# Residue replacements in a minibinder against a phage pre-tape measure protein

Target, a phage pre-tape measure protein from Alphaproteobacteria: MALKYTVKTKDVKDGDEVVGSVHGLSFNAIVGLINLNREVVETLFNKFSGREAESITDTEISAVGMEMLETAPLFVAQVIAEATDAFDGYDPKDENAVNPLDTIMSMPLGLQLAFLQEIMPLTFNAGGGVKKMLALALKASQGASQSGN

Starting binder, 94 residues: DEEEEELIEEFLELAEEYEEALENGEETEEDEEIIDELLKKAVNVAKKSKNIYVKRIMIFYIFSLILEQLKKNPKRFKRLIKKIIRLLAAKPSN

Structure prediction before any mutation:
Amino acid sequence: MALKYTVKTKDVKDGDEVVGSVHGLSFNAIVGLINLNREVVETLFNKFSGREAESITDTEISAVGMEMLETAPLFVAQVIAEATDAFDGYDPKDENAVNPLDTIMSMPLGLQLAFLQEIMPLTFNAGGGVKKMLALALKASQGASQSGN
Amino acid sequence: DEEEEELIEEFLELAEEYEEALENGEETEEDEEIIDELLKKAVNVAKKSKNIYVKRIMIFYIFSLILEQLKKNPKRFKRLIKKIIRLLAAKPSN
């Protein structure tokens, strides 16, 4: 008997046309994706750590926002791939198989953003939302105790 | 620690209020103030927490809020990015 599990999904539209369907990301998926992209995330955080905020112009802020979206295209594709189960049935040893990440990254950026904008509320607004995610995070730290303290 | 727990609790109270408003389809101009405060609380949790899993969830939540605002209001997106950069540039308290 399969688990009694109802996956809430939402259609992604381009205008009036449904172009895909997504579900929210699990706690493990989020943690894994951030860890896989750790260097990019840490570089962005460290780039601005210690700078005085008044020295950053509105033009630089707009450029940083676009840079975040444009310099992390693999991360965005990985989020979309997780939410669409794009790797189901993918065989990397089949020379005719197309890597789902390549397919997703070939979509117009506006369409990729439309996918993300449906994924995020499903991730954080359903099933107990961000409260459940933080509870899982606190539990996970108990199982990953650090040496020393 | 008690400081981290208090920050998380404050964040969660506001996040649940915002998430309920989204479920009801009630989005207004007042949401900008709620989103600004959510970002401030989420960044504070991410910076103060010593728990890598808490940090990762908060980072992802911050991206979620930013992406929602990009679709709705590009001027608001620019203000949110500016606010996040200023919050990150502030000296850590710990």

The site is largely helical and hydrophobic. Binder helix 3 lies across target F27, I34, F75 and M120, helix 1 meets target V130 and L134, and helix 4 meets target F48, I61 and G65.

All structures and outcomes are computed predictions of the interface, not measurements. Each variant carries two binder replacements and is compared with the reference, the best design so far.

## 1. Y53I/K82R

Consider Y53I/K82R: predicted affinity is lowered relative to the starting design. In helix 3, Y53 spans target F27, V31, A137, A140 and S141, whereas the shorter isoleucine retains only F27. Position 82 in helix 4 meets target I61 with either residue. Lost aromatic coverage is a plausible cause, although helix 1 contacts also shift.

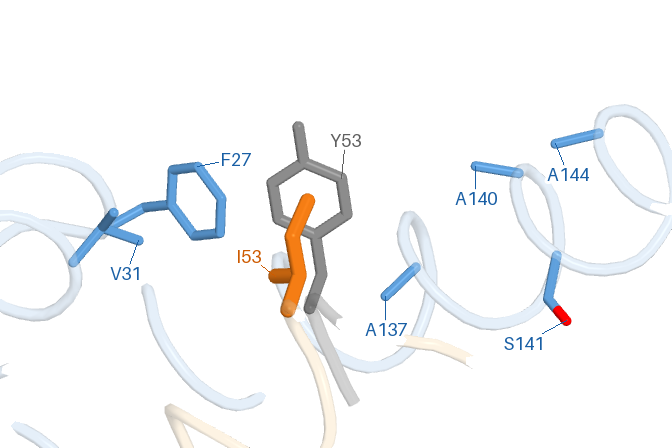
Y53I near target F27, V31, A137, A140 and S141, with the old side chain gray, the new one orange and target residues blue. Here and below, any dashes link polar atoms that lie close in one sampled model; the text goes by what most predictions agree on, which may be fewer bonds.

## 2. A15H/K78W

With A15H/K78W, the binder is predicted to outperform the reference. In helix 1, A15 only grazes target V130, while histidine rests against it and F124 and hydrogen-bonds to N125 and the F124 backbone. In helix 4, a lysine that scarcely reaches the target gives way to an indole covering target S62, G65, M66 and L69. Either could contribute, and both carry forward.

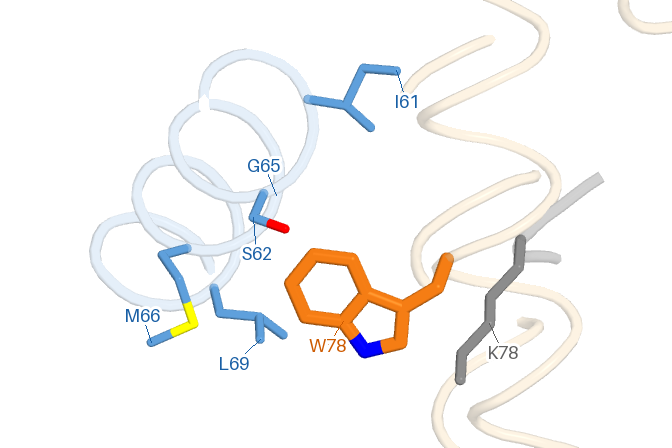
K78W beside target I61, S62, G65, M66 and L69.

## 3. E19L/Y53F

Introducing E19L/Y53F compromises predicted affinity. Position 19 in helix 1 still touches target N125, and F53 keeps the tyrosine's contacts with target F27, V31, A137 and A140. Both replacements remove polar groups, but the contacts do not explain the decline.

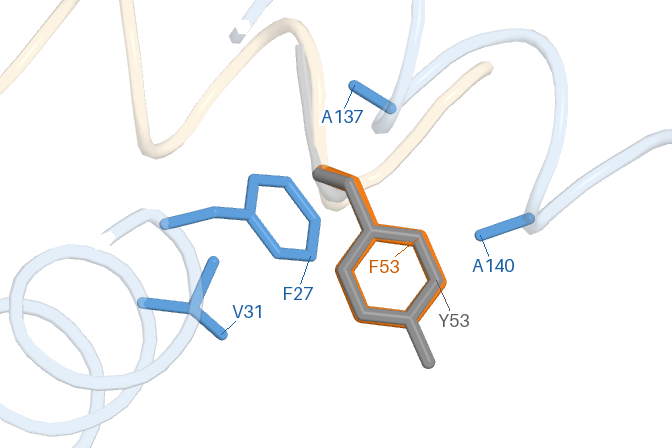
Y53F among target F27, V31, A137 and A140.

## 4. V54I/F63M

For V54I/F63M, both in helix 3, predicted affinity is essentially unchanged, and the reference stands. I54 meets target L134 and L138 as valine does. M63 keeps target F75 but loses V41 and M68, so some reduction in packing appears tolerable here.

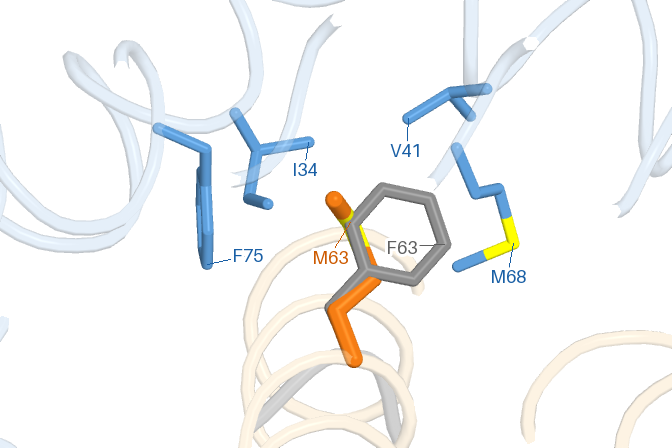
F63M near target I34, V41, M68 and F75.

## 5. F11L/L22F

The helix 1 pair F11L/L22F is predicted to fall far below the reference. L11 keeps target L134 but loses V130, and F22 gives up a marginal contact with target N125. Binder L12 also loses target V130, and binder H15 loses target F124, suggesting that the helix as a whole sits less well.

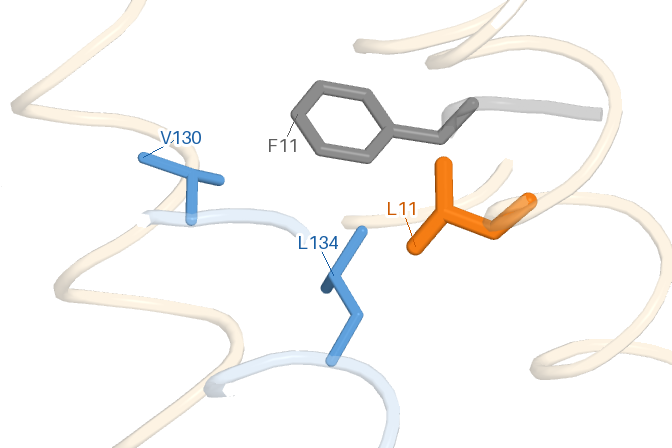
F11L beside target V130 and L134.

## 6. H15W/W78N

H15W/W78N severely compromises predicted affinity. W15 touches only target V130 and forms neither of the histidine's hydrogen bonds, perhaps because the larger ring cannot adopt the same geometry. The small, polar N78 abandons the target patch from S62 to L69. These losses are consistent with variant 2 but again cannot be separated.

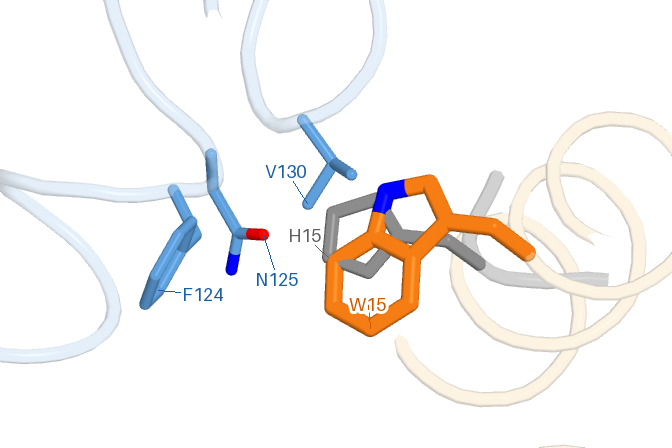
H15W near target F124, N125 and V130.

## 7. R56K/E68L

With R56K/E68L in helix 3, predicted affinity rises. K56 loses target V31 but preserves the I34 contact and the hydrogen bond to N35. L68 meets the same target residues as glutamate: L116, Q117 and M120. Removing a charge from this largely nonpolar patch may help, though no variant isolates that effect. Both replacements enter the reference.

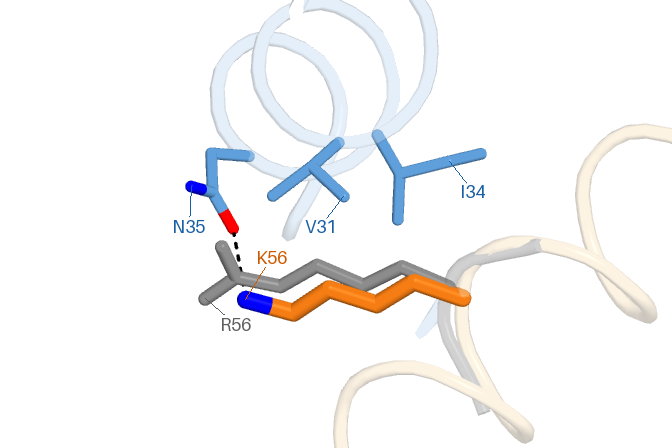
R56K beside target V31, I34 and N35.

## 8. F60P/F63L

The F60P/F63L binder is predicted to underperform the reference by a wide margin. F60 reaches target L25, I30, I34, F75, V79 and F124, of which proline keeps only I30 and I34. Proline also lacks the backbone NH needed for regular helical hydrogen bonding. L63 retains only target F75, but because M63 is tolerated with similarly reduced packing, F60P is the likelier cause.

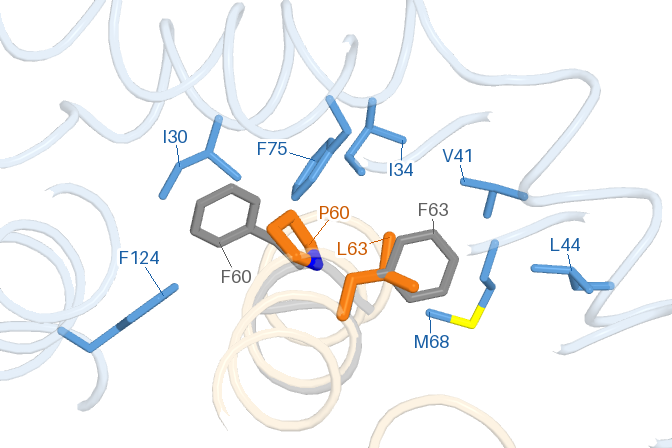
F60P/F63L among target I30, I34, V41, L44, M68, F75 and F124.

## 9. K56Y/A89F

K56Y/A89F gives poorer predicted affinity. Y56 keeps the hydrogen bond to target N35 and adds V31, while F89 in helix 4 exchanges target A53 for F45, F48, S49 and I56. However, binder F63 loses target L44 and F75, and binder L88 loses target L44. The added bulk may disturb packing elsewhere.

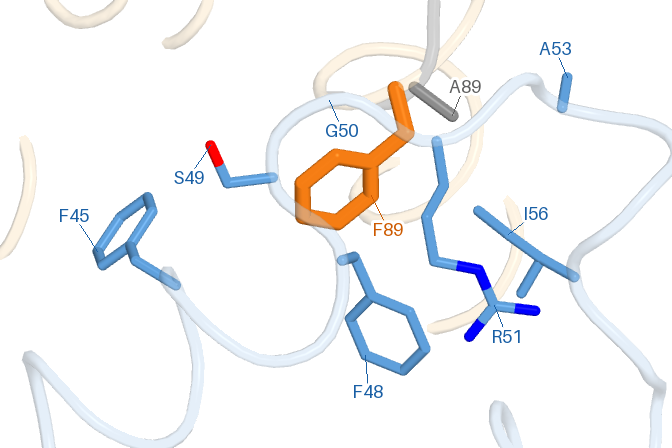
A89F near target F45, F48, S49, A53 and I56.

## 10. K56T/S64W

Consider K56T/S64W: predicted affinity drops sharply. T56 contacts target I30, V31 and I34 but no longer hydrogen-bonds to N35. Despite its size, W64 in helix 3 keeps only target M120 and loses L116. Binder H15 and L67 also lose contacts, so crowding by the indole may compound the missing bond.

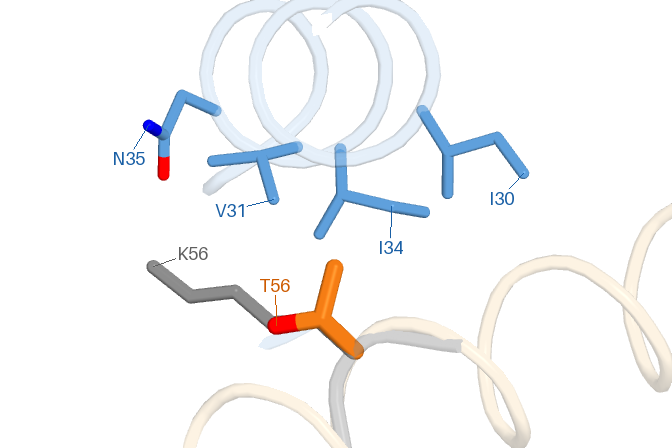
K56T beside target I30, V31, I34 and N35.

## 11. I8F/K71L

With I8F/K71L, the binder is expected to trail the reference. F8 in helix 1 meets target L134 just as isoleucine does. In helix 3, lysine extends along target L113, A114 and Q117, whereas leucine reaches only L113. The shorter reach may matter, as may the loss of the bond from binder H15 to the target F124 backbone.

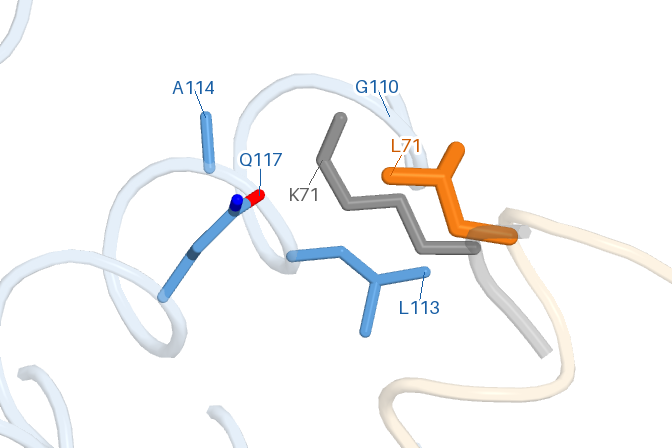
K71L near target L113, A114 and Q117.

## 12. F77Y/I84F

Introduced into helix 4, F77Y/I84F improves predicted affinity and becomes the reference. Y77 loses target M68 but stays against G65 and L69, adding a hydrogen bond to the G65 backbone. F84 brushes target L44, where isoleucine has no persistent contact. The new bond is one possible explanation, but the pair does not establish it.

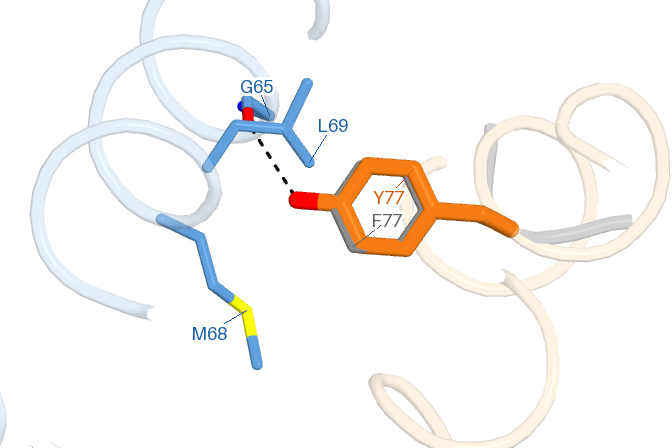
F77Y beside target G65, M68 and L69.

## 13. K71R/I85V

K71R/I85V neither raises nor lowers predicted affinity appreciably and is not retained. R71 preserves the lysine's contacts and adds a hydrogen bond to target Q117. In helix 4, the smaller V85 still meets target F48, I56, I61 and V64, suggesting that either branched side chain suits this pocket.

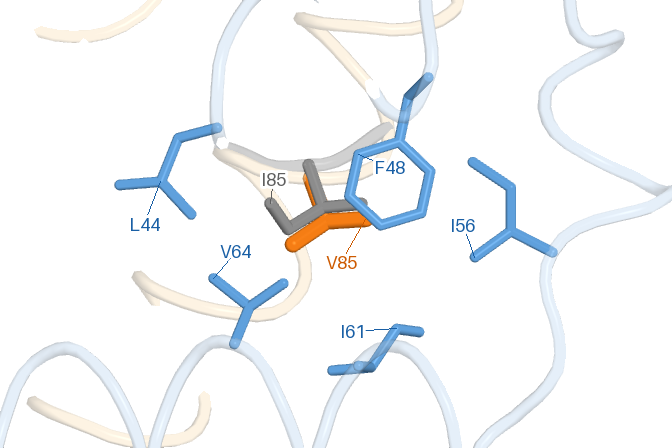
I85V among target F48, I56, I61 and V64.

## 14. G25D/K71R

The G25D/K71R binder is predicted to perform like the reference, which stays in place. Loop position 25 has no lasting target contact with either residue. R71 again bonds to target Q117 without evident benefit, possibly because water competes for both polar groups.

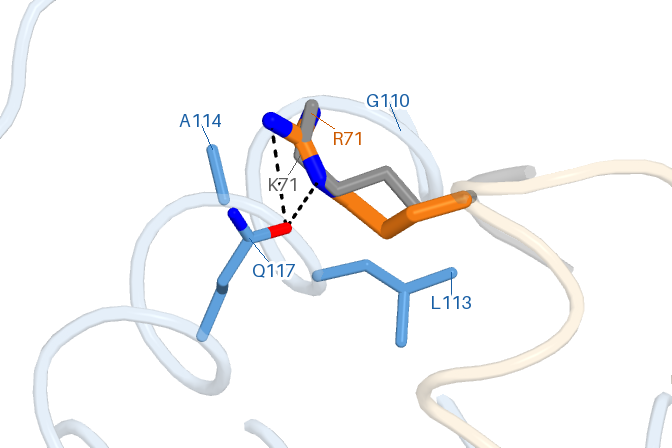
K71R near target L113, A114 and Q117.

## 15. N51S/Y77F

N51S/Y77F conserves predicted affinity and is not adopted. In the loop before helix 3, S51 keeps the hydrogen bond to the target A137 backbone and adds another to S141. F77 gives up the G65 bond but regains target M68. Either the tyrosine hydroxyl matters little, leaving I84F a possible source of the gain in variant 12, or S51 offsets its removal.

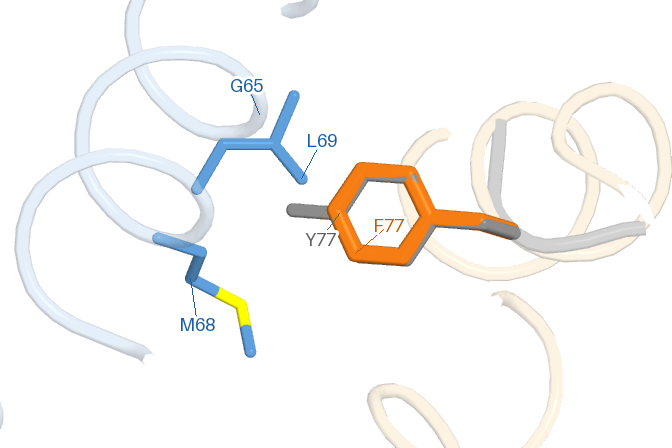
Y77F beside target G65, M68 and L69.

## Final design

The best design is variant 12, carrying A15H/R56K/E68L/F77Y/K78W/I84F. It is predicted to bind far better than the starting design, and its interface is modelled with confidence.

Final sequence: DEEEEELIEEFLELHEEYEEALENGEETEEDEEIIDELLKKAVNVAKKSKNIYVKKIMIFYIFSLILLQLKKNPKRYWRLIKKFIRLLAAKPSN

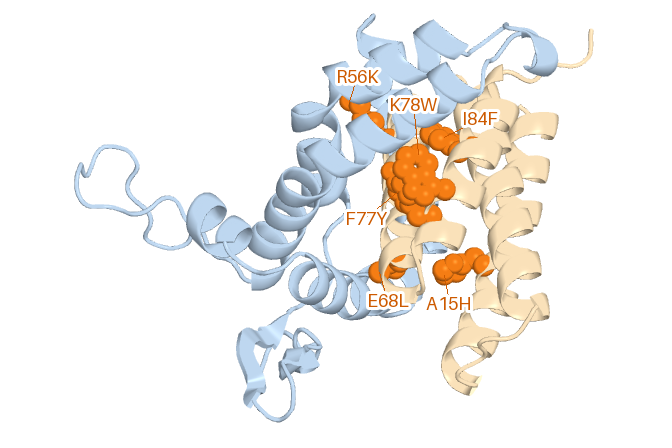
The final complex, with the target pale blue, the binder pale orange and side chains that differ from the start as orange spheres.

## What the predictions favor

With the caveat that all replacements are paired, the predictions favor a hydrophobic helix 3 centered on binder F60, with Y53 over target F27 and A137 and leucine at 68 against target L116 and M120. Binder position 56 suits a lysine that bonds to target N35, and position 71 a long side chain, lysine or arginine, that reaches target Q117.

On the flanks, they favor binder F11 against target V130 and L134, and H15 bonding to target N125 and the F124 backbone. Helix 4 does well with aromatic rings at 77 and 78 over target G65 and L69, phenylalanine at 84, and isoleucine or valine at 85.

They disfavor proline within helix 3, smaller side chains at binder positions 11, 53, 71 and 78, and large aromatics at 15, 56, 64 and 89. Extra contacts or hydrogen bonds do not reliably raise predicted affinity, particularly when existing packing is lost elsewhere.